# Substitutions in a nanobody designed against a PTS IIA subunit

An exposed leucine on a helix marks the site addressed here on PTS sugar transporter subunit IIA from Verrucomicrobiota. Other nonpolar side chains and several arginines surround it. The binder is a nanobody (VHH). All structures and binding effects are computed, not measured.

Target sequence: MVESNRSLQLHLLLSRSTIVLSLQARTRDEVLRELAARVPGLEGRPERLEELVEALRDREELHSTGIGEGVALPHARQPLPHLSDRPVLVFGRHPGGVAFRAVDGRPVRLFFLMLAPDLTVHLAMLARISRLLRQVALREALMTAATPEAVIELLREAEARLDQGR

Starting nanobody: QVQLVESGGGLVQAGGSLRLSCAASGYTLSTYNMGWFRQAPGKEREGVAAMMVGGAYSLYADSVKGRFTISRDKGKNTVYLQMDSLKPEDTATYYCAAARPRGIAIEFDHWGQGTQVTVSS

Co-folded model of the target and the binder:
């Protein structure tokens, strides 16, 4: 049984403010902070930003969220509804790659930070983004997308194909 | 080919307790992420509890925190959901699910058939 949630559309969670086409970070912890800074509602709230960064670091310490093939899915151990009462997705691209202790030992170049308000959404987002990113064509297109709008459209198209191929 | 079988469901009065079991065959589950989900009639399936990163930590829906506990036998192919202080809104079919541990819990792709829990007021 494969979970399908047509109401959860990842491309609708992205905007210009949650897309970083060229991450400047050079280390894991710097990547986590650069991505976390794009979560809506944390601007000017350094204590909330630090809380999120620490939660992301804490989760990475167990086992890397680098799932291979240059992809990582930074997230907290649990939902954090006090930081956001709705799902959040932040996309980041690092052209040079970052050492992230991914399961295949490769540098990570595509990052999807997620934040969920409850357990059901938390598990659904992880499952959905990982299914989409199995597609080589999507990963390759994300590496060359020139604009935030192109990234959003790539995810929209991939999600439409996923839902129809159900 | 993991096969999952839930048991331990039934009828119980509000305030009571039940312990659900999820037995696996074919594999050792110690490295899998395990989840309990439930679905009440007319509602979407929801996550109840999960053991993540091969059991390194457990998660709970807010509606069951402090009342339900996910656990497993050490080295055994059985995962449990201890349900205490049951409420009528806990009435649902409960499903066990497993996800392979490739990096993180990517997809729960092994599911049991479900066991009914009915909590009377």
């Amino acid at each position: 049984m494969v979970e399908s949630n047509r109401s959860l559309q990842l491309h609708l969670l992205l905007s210009r403010s949650t897309i970083v086409l060229s991450l400047q970070a050079r280390t894991r912890d710097e990547v986590l902070r650069e991505l976390a800074a794009r979560v809506p509602g944390l601007e000017g709230r350094p204590e909330r930003l630090e809380e999120l960064v620490e939660a992301l670091r804490d989760r990475e310490e167990l086992h890397s969220t680098g799932i291979g093939e240059g992809v990582a899915l930074p997230h907290a151990r649990q939902p954090l509804p006090h930081l956001s009462d709705r799902p959040v997705l932040v996309f980041g691209r690092h052209p040079g790659g970052v050492a992230f202790r991914a399961v295949d030992g490769r540098p990570v170049r595509l990052f999807f930070l997620m934040l969920a308000p409850d357990l059901t959404v938390h598990l659904a987002m992880l499952a959905r983004i990982s299914r989409l990113l199995r597609q080589v064509a999507l990963r390759e297109a994300l590496m060359t997308a020139a604009t935030p709008e192109a990234v959003i459209e790539l995810l929209r198209e991939a999600e439409a194909r996923l839902d129809q191929g159900r | 080919q993991v096969q999952l079988v839930e048991s331990g469901g039934g009828l119980v009065q509000a305030g009571g307790s039940l312990r659900l079991s999820c037995a696996a065959s074919g594999y050792t589950l110690s490295t899998y992420n395990m989840g309990w989900f439930r679905q009440a009639p007319g509602k979407e399936r929801e996550g109840v509890a999960a053991m993540m990163v091969g059991g390194a930590y457990s998660l709970y829906a807010d509606s069951v925190k402090g009342r339900f506990t996910i656990s497993r036998d050490k080295g055994k192919n059985t995962v449990y959901l201890q349900m205490d202080s049951l409420k009528p809104e806990d009435t649902a079919t409960y499903y066990c699910a497993a996800a392979r541990p490739r990096g993180i819990a990517i997809e729960f792709d092994h599911w049991g058939q479900g066991t009914q829990v009915t909590v009377s007021s």

Numbering is sequential along each chain and follows no antibody scheme. The leucine is target L123, which initially meets binder F37, A50, M52 and F108. Each variant is compared with the working design, the best one up to that point.

## 1. G103W/I106W/F108Q

It seems that G103W/I106W/F108Q, placed in CDR3 of the starting design, is inconsequential for predicted binding. Binder G103 only grazes target V103, whereas W103 lies against target I67, S130, L133 and R134. Position 106 trades target I67 and S130 for L123 and A127, and position 108 lets go of L123. The pose shifts, and binder E107 loses its salt bridge to target R134. Gains and losses may cancel, and the starting design is retained.

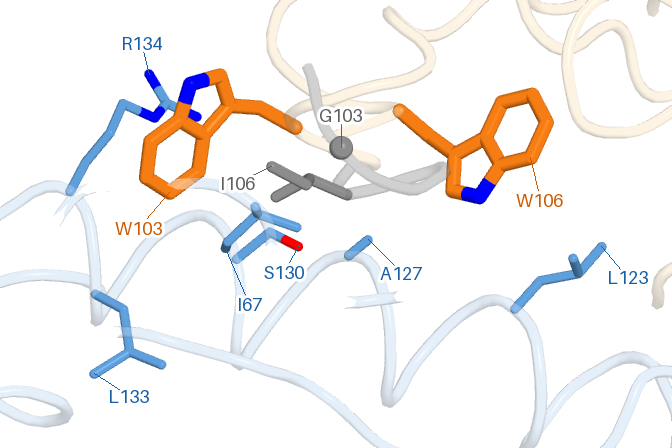
I106W and G103W, with the old binder laid onto the new pose, old side chains in gray, new ones in orange and target I67, L123, A127, S130, L133 and R134 in blue. Dashes in these pictures mark polar contacts in a single prediction; the discussion ignores those that don't recur across predictions.

## 2. G103M

Our calculations indicate that G103M is neutral toward complex formation. The methionine reaches from CDR3 to target I67 and V103, but this extra nonpolar contact apparently adds little. The substitution is not kept.

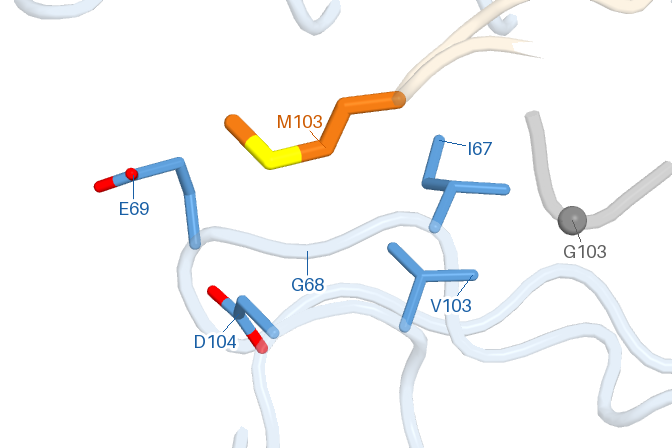
G103M near target I67 and V103, with the old binder laid onto the new pose.

## 3. V53W/Y57A/G103Y

For V53W/Y57A/G103Y, the predicted binding verdict is strongly unfavorable. In CDR2, alanine removes the hydrogen bond from binder Y57 to target R59, along with its packing against target R59, L62 and R77. Position 53 moves from target H63 to R59 and L62, while binder Y103 touches target V103. The tryptophan may be a poor stand-in for the lost tyrosine, although no substitution is tested alone. None is kept.

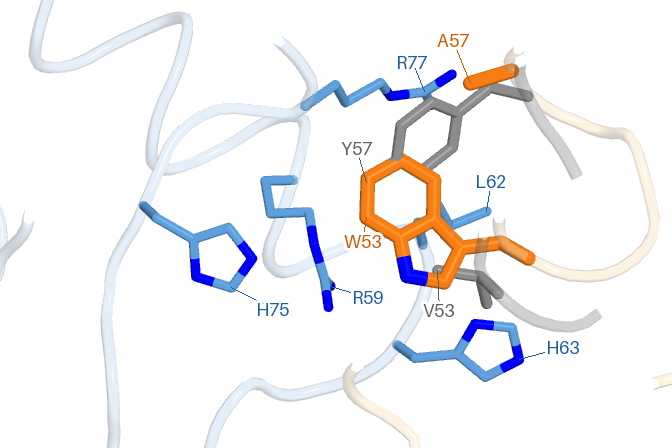
V53W and Y57A beside target R59, L62, H63, H75 and R77.

## 4. M52N/V53Y/Y57F

With M52N/V53Y/Y57F, the nanobody is predicted to bind far less avidly. Beforehand, these CDR2 residues touch target L123 (from M52), H63 (from V53), and R59, L62 and R77 (from Y57). The variant cannot be placed reliably on the target, so its contacts are unknown. A polar group beside the leucine, added bulk at 53 or the missing hydroxyl at 57 could each contribute. The starting design stays.

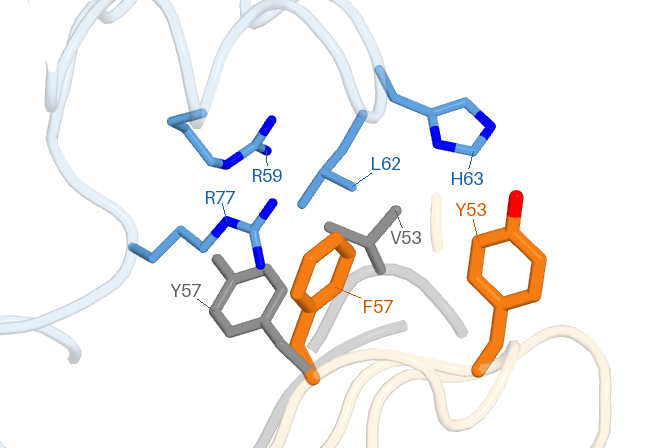
Y57F and V53Y near target R59, L62, H63 and R77, with the variant laid onto the earlier design's pose.

## 5. R102N/G103H/I104V

With R102N/G103H/I104V in place, the modelled nanobody appears to outbind the working design. In CDR3, H103 hydrogen-bonds through its backbone to target R59, bonds to the backbone of target S64, and rests against target H63 and V103. Binder V104 keeps the isoleucine's contacts with target T65 and I67 and adds L73. Position 102 has no lasting contact before or after, and binder Y57 releases target R59.

Histidine offers both a flat ring and polar atoms, which plausibly suits this partly polar loop, but the three effects are not separated. All three substitutions enter the working design.

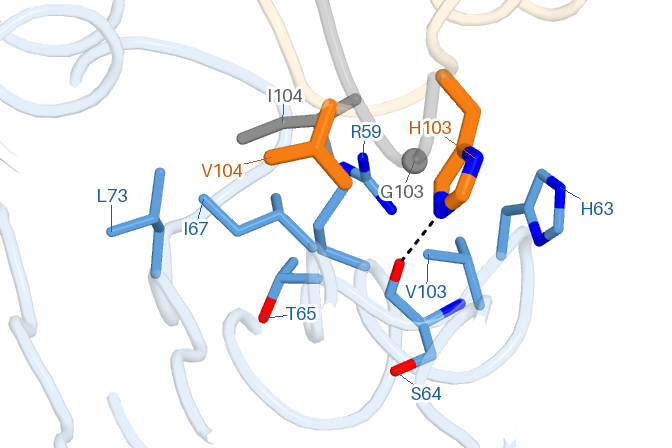
I104V and G103H among target R59, H63, S64, T65, I67, L73 and V103.

## 6. G55L

It seems that G55L, placed in the working design, is unfavorable to predicted binding. This CDR2 glycine has no steady partner on the target. Leucine reaches target L62, but binder M52 comes away from target L123. Glycine allows backbone angles that leucine resists, so the new contact may come at the expense of loop shape. G55 is retained.

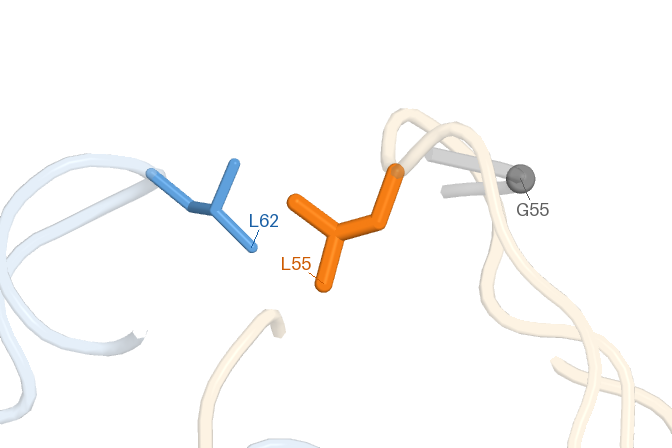
G55L next to target L62.

## 7. G54R

Our calculations indicate that G54R neither helps nor hinders complex formation. Neither residue engages the target consistently, which suggests that this CDR2 side chain faces solvent. The working design is unchanged.

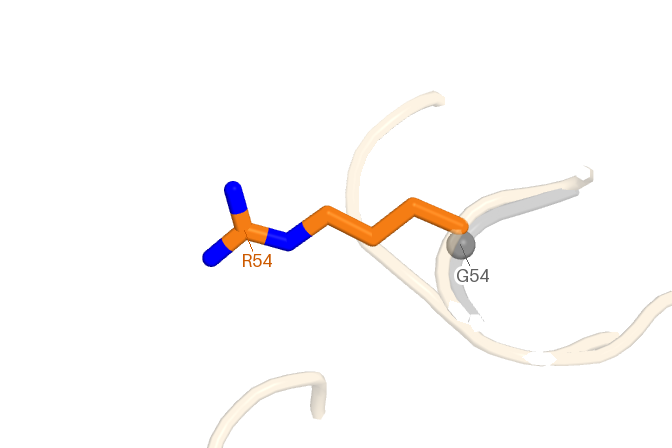
G54R, with no target residue close enough to be drawn.

## 8. T31R/N102R/I106V

For T31R/N102R/I106V, the computed binding verdict is strongly unfavorable. In the working design, T31 in CDR1 and N102 in CDR3 make no stable contact, while I106 now leans on target L126. The variant yields no dependable pose, so new contacts cannot explain the result. Two added positive charges may be unwelcome near the target's arginines, and valine offers less packing surface than isoleucine. The set is discarded.

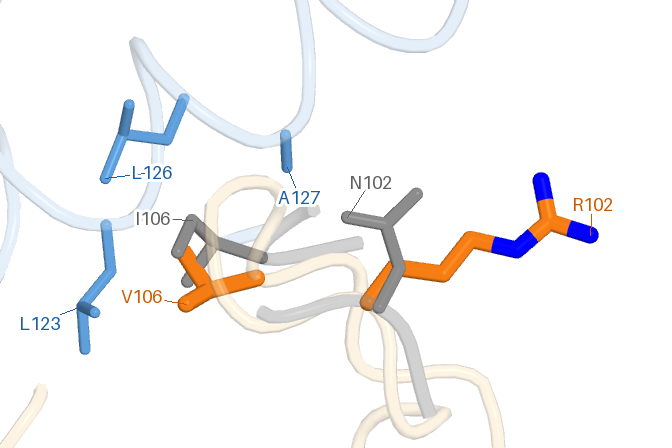
I106V and N102R, shown with target L123, L126 and A127.

## 9. I106F

With I106F, the nanobody may well bind more avidly, according to the prediction. Position 106 moves from target L126 to L123, from which binder M52 and F108 withdraw. Binder A105 takes over target L126, and E107 gains contact with target A127 and a hydrogen bond to S130. The ring appears to reseat this stretch of CDR3 along the helix. I106F is carried forward.

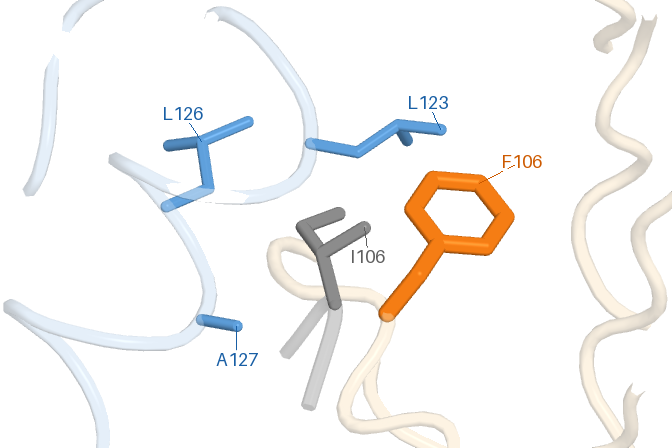
I106F beside target L123, L126 and A127.

## 10. H103A

With H103A in place, the modelled nanobody appears to underperform the working design by a wide margin. By now the only steady contact of binder H103 is its backbone hydrogen bond to target R59, and alanine preserves it. The contacts therefore do not explain the loss. The ring may help shape CDR3 or make fleeting contacts with the nearby target loop. H103 stays.

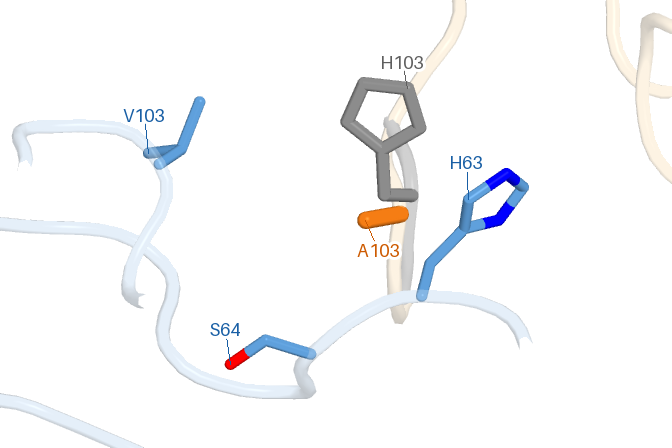
H103A near target H63, S64 and V103.

## 11. T28S/N33D/H103G

It seems that T28S/N33D/H103G is highly unfavorable to predicted binding. The two CDR1 positions lack stable target contacts in either form, and glycine keeps the backbone bond to target R59. Again the contacts offer no explanation, although H103A suggests that losing the histidine could suffice. The variant is dropped.

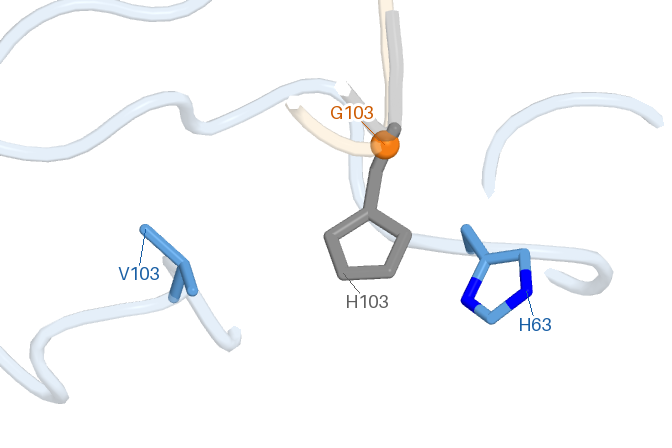
H103G near target H63 and V103.

## 12. E107D

Our calculations indicate that E107D is neutral toward complex formation. The shorter CDR3 acid still touches target A127 and forms a salt bridge with R131, but gives up the hydrogen bond to S130 and the bridge to R134. Those two interactions seem dispensable here. The working design keeps E107.

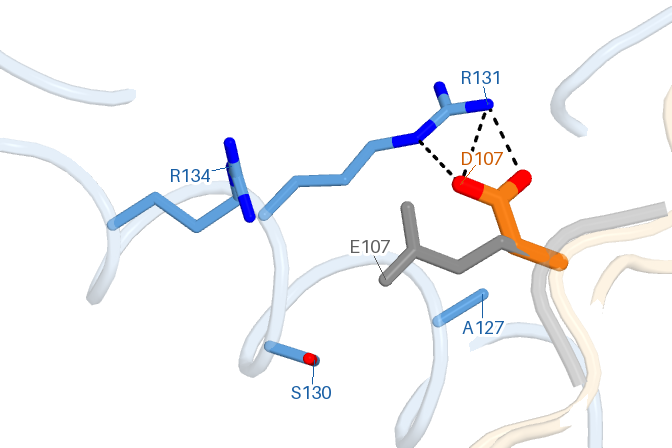
E107D facing target A127, S130, R131 and R134.

## 13. H103G/V104D/E107D

For H103G/V104D/E107D, the predicted binding verdict is unfavorable. The pose shifts, and binder position 103 loses its bond to target R59. Binder D104 abandons target T65, I67 and L73 for a salt bridge with R134, while D107 pairs with target R131 and R134. Binder F106 moves from target L123 to L73, and A105 leaves target L126.

Although binder M52 and Y57 regain earlier contacts, the new charge pair seems not to repay the loss of the histidine and the nonpolar packing. None of these substitutions is kept.

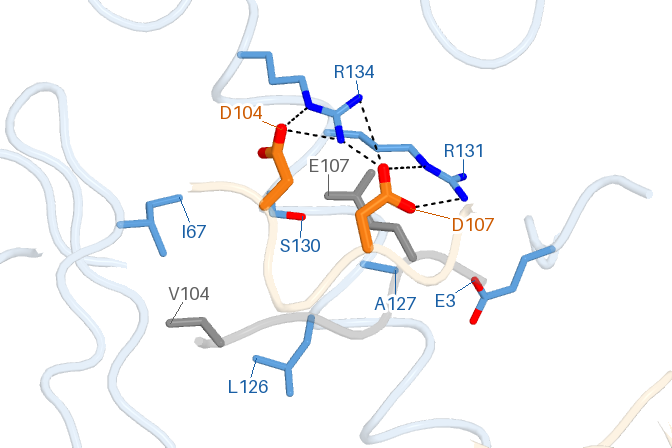
E107D and V104D, shown with target I67, L126, A127, S130, R131 and R134.

## 14. F106L

With F106L, the nanobody is expected to bind much less avidly. Leucine settles on target L126 and S130 instead of L123, which binder M52 and F108 reclaim. Binder A105 loses target L126, and E107 loses its hydrogen bond to target S130. This largely reverses the rearrangement seen with I106F, suggesting that shape matters here beyond hydrophobicity. F106 stays.

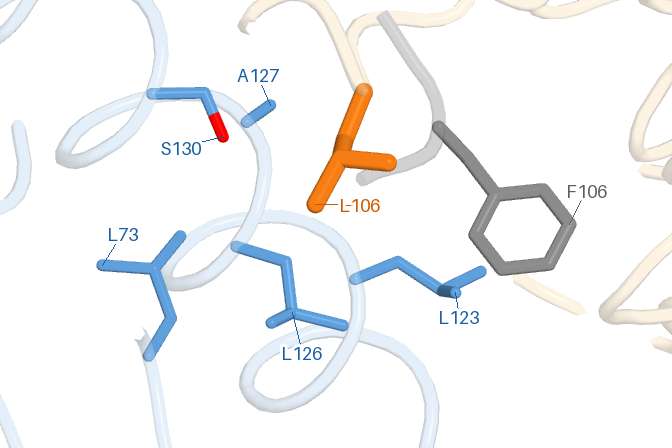
F106L among target L73, L123, L126, A127 and S130.

## 15. S58T/H103G/E107D

With S58T/H103G/E107D in place, the modelled nanobody appears to fall far short of the working design. Position 58 in CDR2 has no steady contact either way. Binder G103 loses the bond to target R59, and D107 keeps both salt bridges but not the bond to target S130. Binder V104 gains target H75, while A105 leaves target L126. Since E107D alone is neutral, removal of the histidine is the likeliest cause. The set is not adopted.

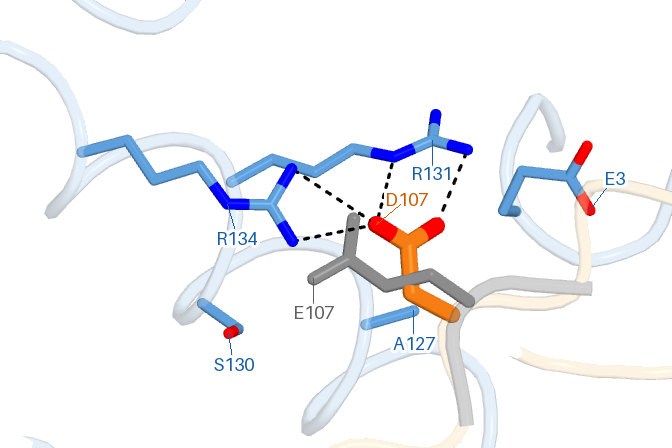
E107D beside target A127, S130, R131 and R134.

## The resulting design and what the target favors

The best design is variant 9, which carries R102N/G103H/I104V/I106F. It is predicted to bind far better than the starting nanobody, and its interface is modelled with confidence.

Final sequence: QVQLVESGGGLVQAGGSLRLSCAASGYTLSTYNMGWFRQAPGKEREGVAAMMVGGAYSLYADSVKGRFTISRDKGKNTVYLQMDSLKPEDTATYYCAAARPNHVAFEFDHWGQGTQVTVSS

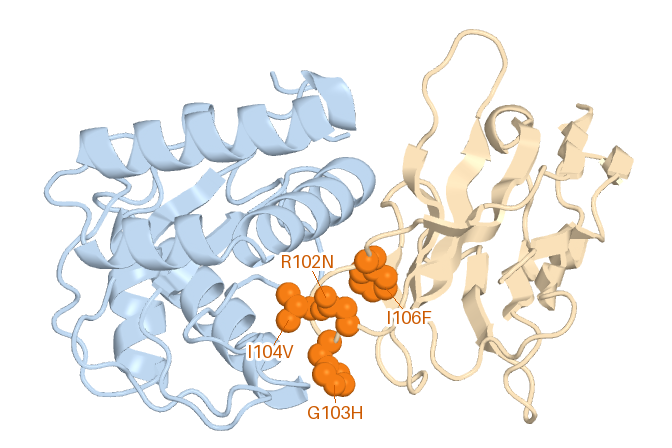
The whole final complex, with the target in pale blue, the binder in pale orange and the side chains that differ from the start as orange spheres.

The predictions favor nonpolar cover for target L123, supplied by binder F37, A50 and F106. Phenylalanine at 106 outperforms isoleucine and leucine, while tryptophan is tested only in a neutral combination. Elsewhere in CDR3, the favored design has histidine at 103, a small branched nonpolar residue at 104 against target T65, I67 and L73, and alanine at 105 against target L126. Either acid serves at 107, opposite target R131.

Outside CDR3, binder Y57 lies against target R59, L62 and R77. Binder L59 and A61 cover target L119, and binder G47 and K65 hydrogen-bond to target T120 and Q78, though these four positions are never varied.

The predictions argue against shrinking binder H103 or placing leucine at 55 or 106. Less directly, combined substitutions caution against an acid at 104, reworking Y57 and its CDR2 neighbors together, or adding arginines at 31 and 102 while shortening 106.